Editing an antibody Fv against a multiubiquitin domain-containing protein

The target was a multiubiquitin domain-containing protein from the Burkholderia cepacia complex: MNQTGTEAAETLRPEQHKVYVNTEEKIVEGKFLAFQEVVKLAFPDGPFGDRIVYSVLYHYEHETQEYTLDKGQKVEVRNGMVFDVDNADRS

The starting Fv, numbered sequentially along each chain, was: VH: EVQLVQSGAEVKKPGESLKISCKGSGYTFTKFYIGWVRQMPGKGLEWMGIIYTFISYARYSPSFQGQVTISADKSISTAYLQWSSLKASDTAMYYCARRQGFSGRRLFWGQGTLVTVSS VL: DIQMTQSPSSLSASVGDRVTITCRASQSINNRLNWYQQKPGKAPKLLIYAASNLQSGVPSRFSGSGSGTDFTLTISSLQPEDFATYYCQQSNNLPYTFGQGTKVEVK

Co-folded model of the target and the binder:
């Protein structure tokens, strides 16, 4: 019997996905994540703007290929995706 | 100060089990990945696998899949490399390396653990 | 698996020489390439990450260039402490394979 509260904290609705952004677990909704949404998940307080350069790398849970998510693009969300977001202008 | 301190040198016989460790300090262990690298005597570096410390999930090079187990205990900031049955060909230096993400930025190496397997 | 091929396997050089080491990937790895230095009995040390970014604390005589499949590590004026073995490593695709190494020896 499913017991609300005991296991529900880890249970996802069909439209929700569990991903990892800079090692932090995030619960996201929808089929896609845009570049800027991933950056905001990693750096909620920014900095943001057209002059700010971020790199977004990701892979799907069981795949070996590393991918780049470029500005202006979006990626199909799947459970277990791992994102690594870096600000190239930070030295 | 970031440190990765590996367990001491091991002298073993074929067929014995072994678990070597890599303890991280000076940083938040679950914010970085830990990779393992083999270097056989006189040879180059071979990538063995990596563990996502934050979820204790390991990925392996095909050459090492099923040959070793990579694990972590995040309560003590330690990653492990383990053999259930050593072979003489396992004689090598074994390094752990801390990685931030997949680009390798802020990478830091442990000092190495020499494993000698001989009859 | 992505194969990484370094050239040369070894070289002899004198202090003050310009040293160039190349690394070729069997398929495009974008800029996801690191260079390491290793001295006998020591762990490797990161020199360059993401093909061209100098790691903190590494002397500016070291530089990296390239993208795609062809990468170069350059030591502009070799110093006595630079005699070592150098490795490239790609991180575009698991497994994160290393090149076979380039040994830089005193002439």
């Amino acid at each position: 019997m499913n017991q609300t509260g005991t296991e529900a904290a880890e249970t996802l609705r069909p439209e929700q996905h569990k991903v990892y952004v800079n090692t932090e677990e995030k619960i996201v909704e929808g089929k896609f994540l845009a570049f800027q949404e991933v950056v905001k998940l990693a750096f909620p307080d920014g900095p943001f703007g057209d002059r700010i350069v971020y790199s977004v790398l990701y892979h799907y849970e069981h795949e070996t290929q590393e991918y780049t998510l470029d500005k202006g693009q979006k990626v199909e969300v799947r459970n277990g995706m791992v994102f690594d977001v870096d600000n190239a202008d930070r030295s | 100060e970031v440190q990765l301190v590996q367990s001491g040198a091991e002298v073993k016989k074929p067929g014995e089990s072994l678990k070597i460790s890599c303890k991280g300090s000076g940083y938040t262990f679950t914010k970085f990945y830990i990779g393992w690298v083999r270097q056989m005597p006189g040879k180059g570096l071979e990538w063995m696998g990596i563990i996502y410390t934050f979820i204790s999930y390991a990925r392996y090079s095909p050459s090492f899949q099923g040959q070793v187990t990579i694990s972590a205990d995040k309560s003590i900031s330690t990653a492990y490399l383990q053999w259930s049955s050593l072979k003489a060909s396992d004689t090598a230096m074994y390094y752990c390396a801390r990685r931030q993400g997949f680009s390798g930025r802020r990478l830091f190496w442990g000092q190495g653990t020499l494993v000698t397997v001989s009859s | 698996d992505i194969q990484m091929t370094q050239s040369p396997s070894s070289l002899s050089a004198s202090v003050g020489d310009r040293v160039t080491i190349t690394c070729r990937a069997s398929q495009s790895i974008n800029n996801r390439l690191n260079w390491y230095q290793q001295k006998p009995g020591k762990a490797p040390k990161l020199l360059i990450y993401a093909a061209s970014n100098l790691q903190s604390g590494v002397p500016s005589r070291f530089s990296g260039s390239g993208s795609g499949t062809d990468f170069t590590l350059t030591i502009s004026s070799l110093q006595p402490e630079d005699f070592a073995t150098y490795y490239c490593q790609q991180s575009n695709n698991l497994p994160y394979t290393f090149g076979q190494g380039t040994k830089v020896e005193v002439k």

All structures and effects on binding were computed, and none was tested by experiment.

The first step, heavy K31→S in CDR-H1, was expected to hurt. The lysine had formed a salt bridge with target E24, and serine, which could not be placed reliably, lacked the charge and reach to replace it. The starting design remained the template, the design on which the next edit was made.

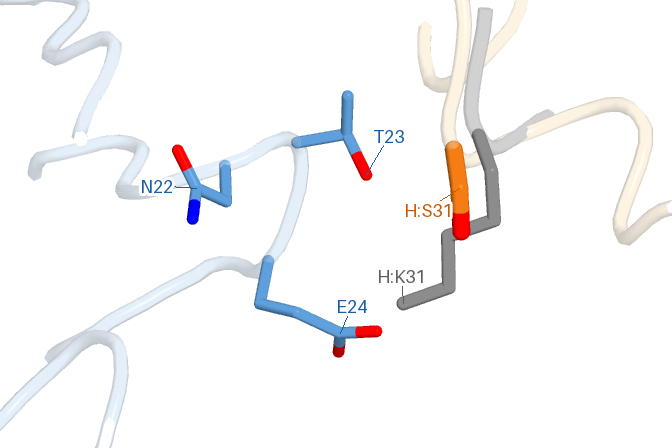
Heavy K31→S near target T23 and E24, with the old side chain gray, the new one orange and target residues blue. The close-ups each come from a single predicted structure, whose polar contacts are dashed; only those that persist from model to model count as bonds in the text.

Heavy I55→Q in CDR-H2 was expected to hurt badly. Isoleucine had rested against target Y20, while the glutamine variant had no dependable pose. A polar amide was probably a poor substitute for a compact hydrocarbon against that ring.

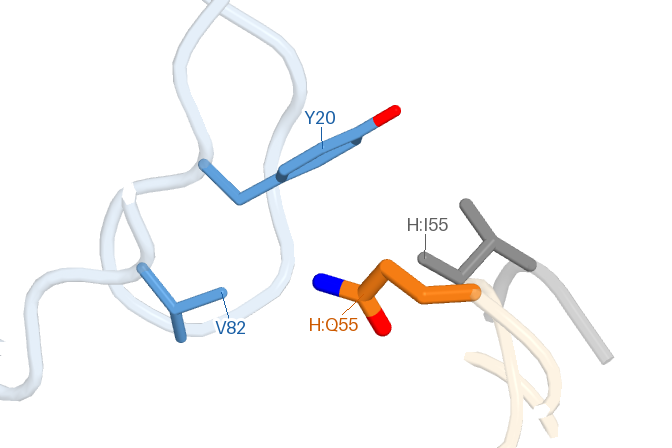
Heavy I55→Q beside target Y20 and V82.

Heavy G101→S and F102→E, made together in CDR-H3, were expected to hurt. Glycine had only grazed target D84, but phenylalanine had packed against target H59, E66, V82 and D84. The new arrangement was uncertain. Putting a carboxylate between acidic residues was plausibly costly, though the serine could also have contributed.

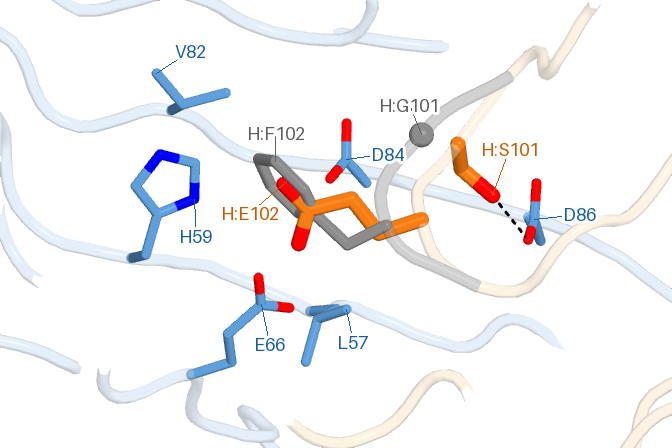
Heavy G101→S and F102→E with target H59, E66, V82 and D84.

In CDR-L1, light R32→T was expected to do considerable harm. Arginine had hydrogen-bonded to target T68. The much shorter threonine may have been unable to span that gap, although its position was not established.

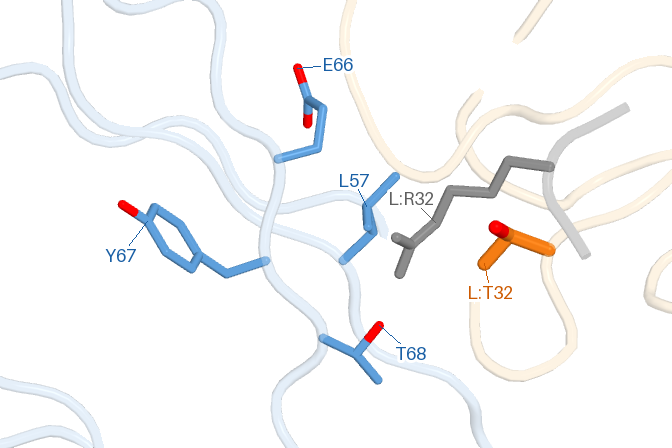
Light R32→T near target L57 and T68.

Heavy G101→A, on its own, was expected to hurt. Glycine's marginal contact with target D84 did not explain this, and the alanine variant gave no trustworthy geometry. Since the pair containing serine had also lost ground, the loop may have needed glycine's small size or backbone freedom.

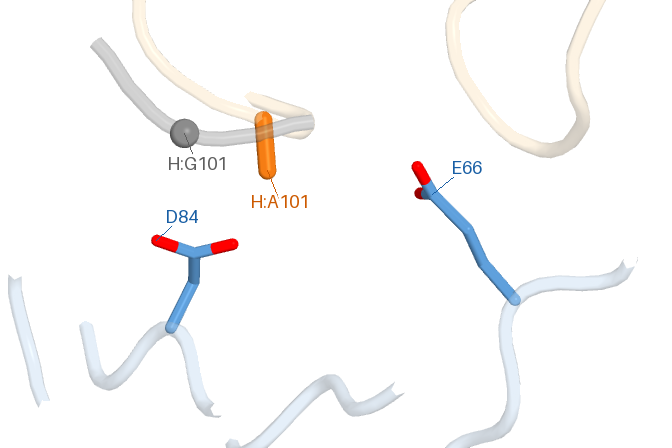
Heavy G101→A beside target E66 and D84.

The next step combined heavy F102→Y with light Y96→N in CDR-L3 and was expected to hurt severely. It added a hydroxyl to the ring lying against target H59, E66, V82 and D84, and removed the light-chain tyrosine that had hydrogen-bonded to target E66. No convincing pose emerged, and neither edit could be singled out.

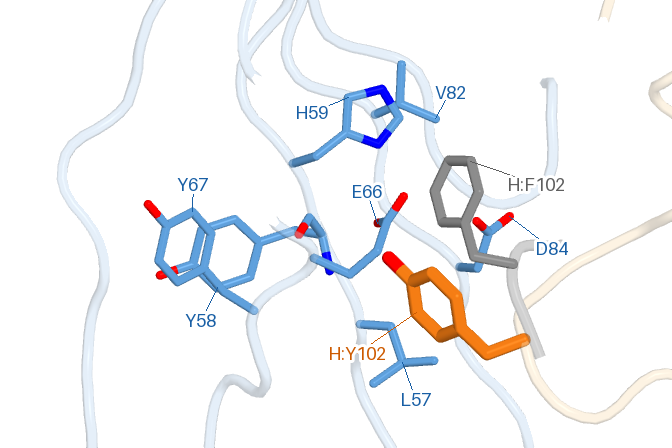
Heavy F102→Y, laid onto the earlier design's pose, among target H59, E66, V82 and D84.

Heavy Y57→W in CDR-H2 was expected to help, and the variant became the template. Tyrosine's hydrogen bond to target H62 gave way to tryptophan packing against target H59 and E61, while light Y96 gained packing against target E66. The broader ring apparently offered more here than the hydroxyl had.

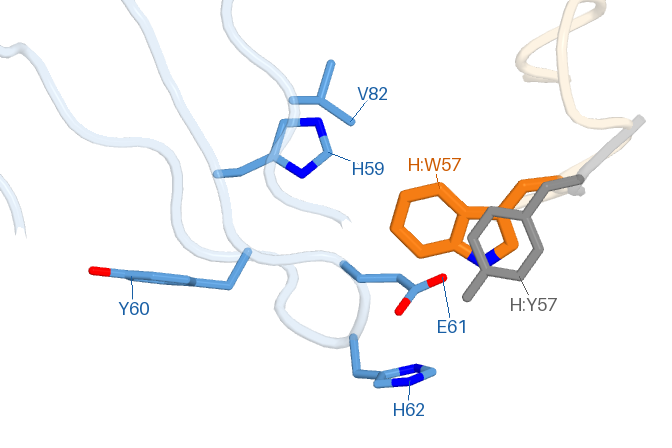
Heavy Y57→W with target H59, E61 and H62.

Light L94→S in CDR-L3 was expected to help and was carried forward. Leucine had leaned on target T64, whereas serine used its backbone to hydrogen-bond to target E66, and the binder shifted. Heavy R59 traded a hydrogen bond to the target E63 backbone for packing against target T64 and a salt bridge with target E66, and heavy Y33 settled against target T23. Heavy W57 lost contact with target E61, and light R32 lost its bond to target T68. The benefit may have come from this reseating more than from the serine side chain itself.

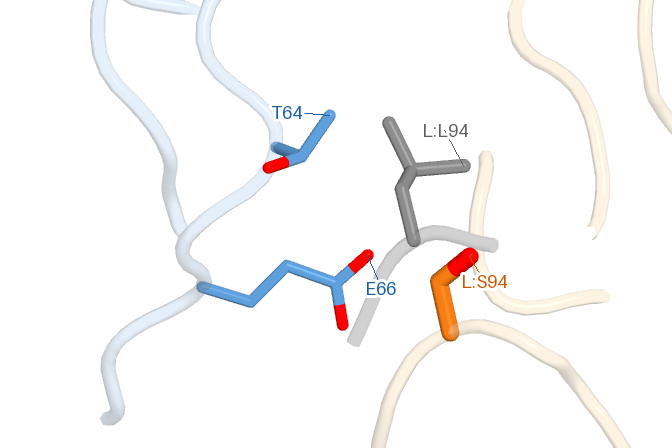
Light L94→S beside target T64 and E66.

A large penalty was expected from heavy Y52→D in CDR-H2. Tyrosine had hydrogen-bonded to target H59 and packed against both it and target V82. Aspartate, whose placement was unresolved, removed that aromatic surface and presumably brought charge into a partly nonpolar site.

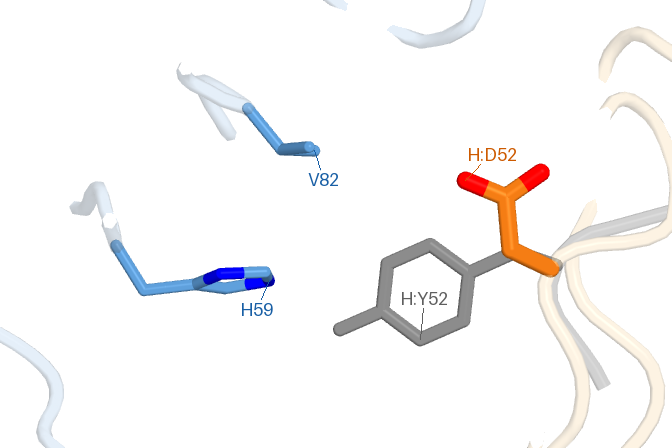
Heavy Y52→D, laid onto the earlier design's pose, near target H59 and V82.

Heavy R59→K in CDR-H2 was expected to make little difference. Lysine kept both the packing against target T64 and the salt bridge with target E66, suggesting that either long, positive side chain could serve. Contacts gained elsewhere, with target F43, N87 and A88, brought no clear advantage, and the template kept arginine.

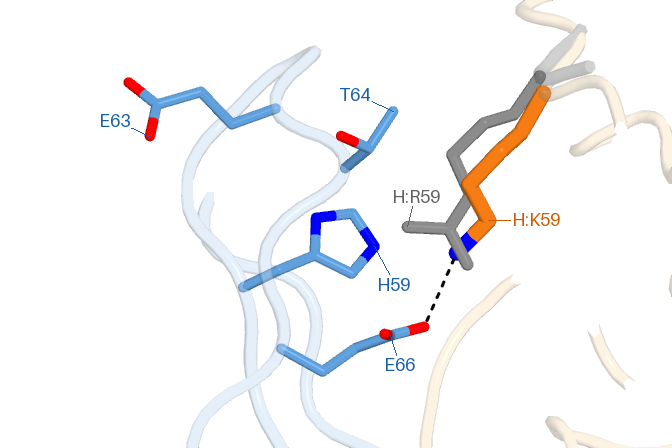
Heavy R59→K with target T64 and E66.

Light Y96→R was expected to be roughly neutral. The hydrogen bond to target E66 became a salt bridge, and heavy Y33 gained contact with target D84. However, heavy R105 lost its salt bridge with target D86, and light R32 let go of target S55 and L57. The gains and losses seemed to cancel, and tyrosine stayed.

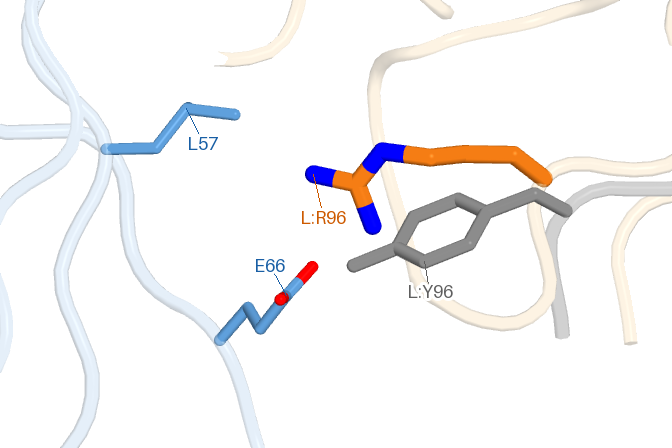
Light Y96→R near target L57 and E66.

Heavy Y52→W was expected to hurt greatly. Tryptophan gave up tyrosine's contacts with target H59 and V82 and lay against target Y20 instead. Heavy I55 lost its own packing there, and heavy F54 came away from target T23, losses that a new bond from heavy Q100 to the target N22 backbone evidently did not offset. Together with the aspartate result, this suggested a site fitted to tyrosine's size and shape.

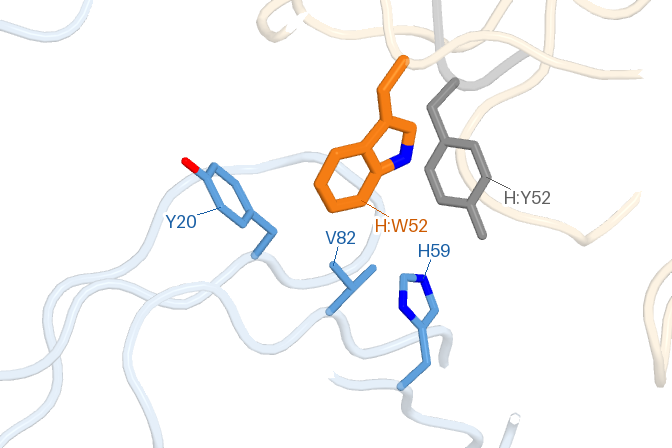
Heavy Y52→W among target Y20, H59 and V82.

With heavy W57→D, the expected harm was large. In the template, tryptophan covered target H59 and H62, while the aspartate variant could not be positioned with confidence. The order of tryptophan, then tyrosine, then aspartate fitted a preference for broad aromatic surface against these histidines.

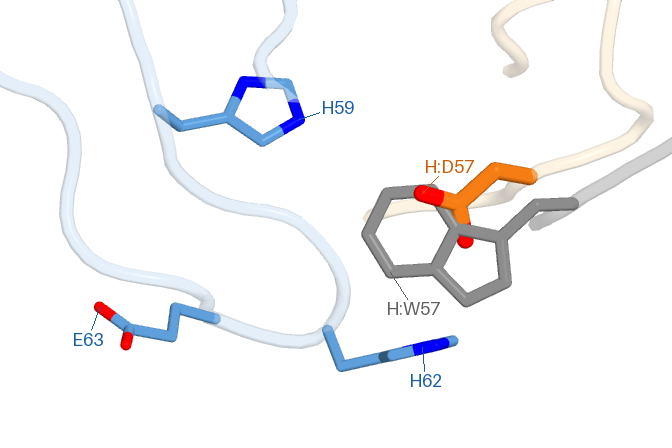
Heavy W57→D beside target H59, H62 and E63.

Light N93→K in CDR-L3 was expected neither to help nor to hurt and was not kept. Both residues merely brushed target E66, so the added charge found no salt bridge. Extra contacts with target T64 and F43 elsewhere made no evident difference.

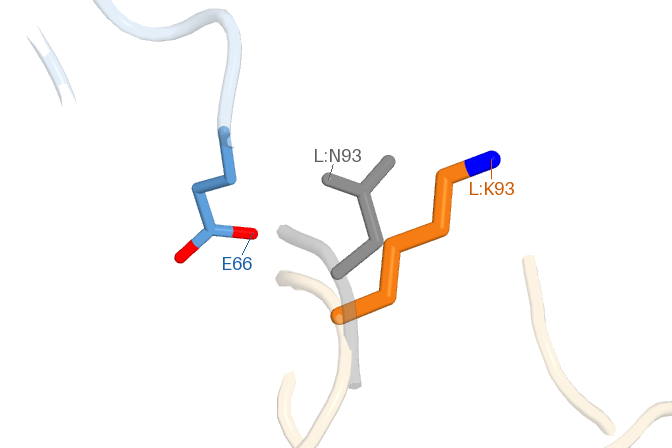
Light N93→K near target E66.

Heavy F102→P and R105→K, paired in CDR-H3, were expected to help, and both entered the template. Phenylalanine had covered target L57, Y58, H59, E66, V82 and D84. In a shifted pose, proline lay against the target's strand residues S55, L57, D84, V85 and D86. Arginine's salt bridges with target D84 and D86 gave way to hydrogen bonds from lysine to the side chain and backbone of target N87.

Around them, heavy Y33 engaged target D84 and heavy F54 reached target V82. Heavy Y52 lost its hydrogen bond to target H59, heavy R59 its salt bridge with target E66, and light R32 its packing against target L57. Proline may have stiffened the loop while staying nonpolar, unlike the earlier glutamate and tyrosine with their polar ends, but the gain could only be assigned to the pair.

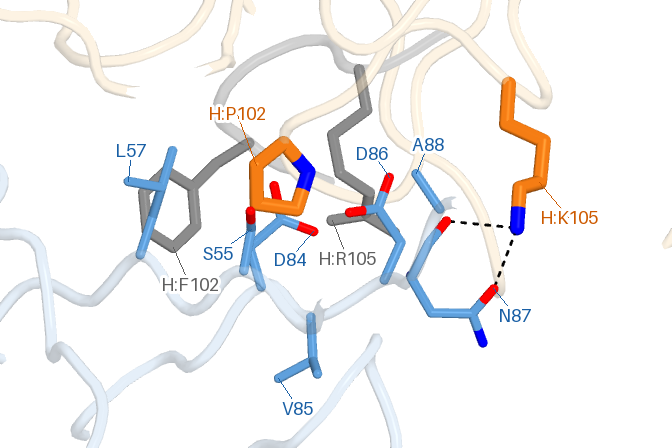
Heavy F102→P and R105→K, with the old binder laid onto the new pose, near target S55, L57, D84, D86 and N87.

Heavy R99→W in CDR-H3 was expected to change little and was not adopted. Arginine had formed a salt bridge with target D84, whereas tryptophan made no consistent contact. Heavy S103 lost a backbone bond to target D86, and light R32 a salt bridge with target D70. A new salt bridge from heavy K105 to target D86 may have compensated, but the contacts did not fully explain the tolerance.

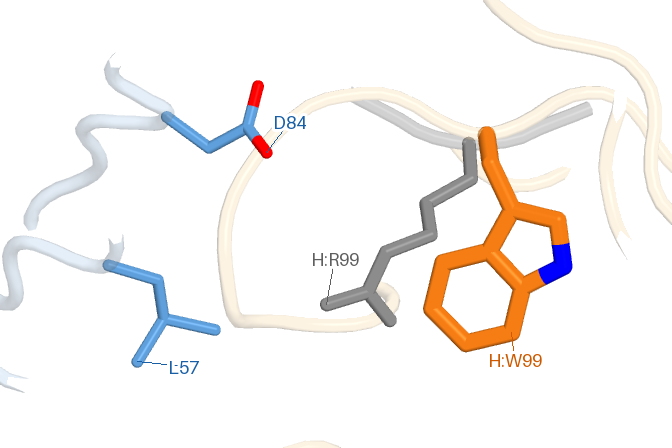
Heavy R99→W beside target L57 and D84.

The best design carried heavy Y57→W, F102→P and R105→K with light L94→S, and was predicted to be far better than the start: VH: EVQLVQSGAEVKKPGESLKISCKGSGYTFTKFYIGWVRQMPGKGLEWMGIIYTFISWARYSPSFQGQVTISADKSISTAYLQWSSLKASDTAMYYCARRQGPSGKRLFWGQGTLVTVSS VL: DIQMTQSPSSLSASVGDRVTITCRASQSINNRLNWYQQKPGKAPKLLIYAASNLQSGVPSRFSGSGSGTDFTLTISSLQPEDFATYYCQQSNNSPYTFGQGTKVEVK

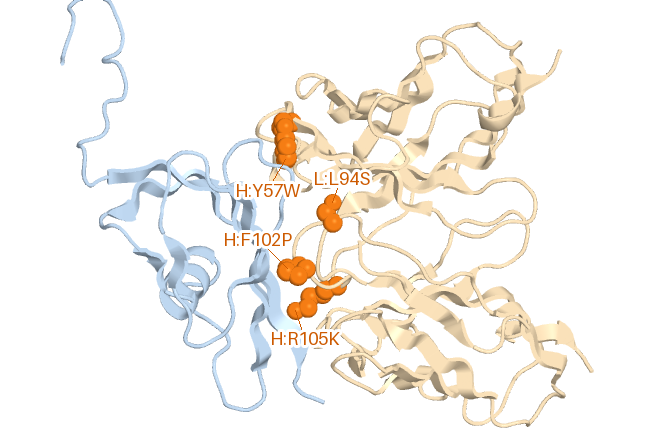
The final complex, with the target pale blue, the binder pale orange and side chains that differ from the start as orange spheres.

The predictions favored a binder that laid aromatic and nonpolar CDR-H2 side chains against this target: tyrosine at heavy 52 on target H59 and V82, tryptophan at heavy 57 on target H59 and H62, and isoleucine at heavy 55 on target Y20, alongside the unedited heavy F54. In CDR-H3 they favored glycine at heavy 101, with proline at heavy 102 and lysine at heavy 105 as a pair, following the target strand from D84 to N87.

Around that packing, the preferred partners were polar. Long, positive side chains suited heavy 31, facing target E24, and light 32, which ended up facing target S55 and D70. Target E66 was met by the backbone of a small serine at light 94 and by tyrosine or arginine at light 96. Heavy 59 accepted arginine or lysine, and heavy 99 and light 93 tolerated the replacements tried.

The predictions argued against aspartate in place of the rings at heavy 52 and 57, a bulkier ring at heavy 52, a polar amide at heavy 55, enlarging heavy 101, and short neutral residues at heavy 31 or light 32. Although the site was rich in acidic residues, adding positive charge near target E66 brought no predicted gain by itself.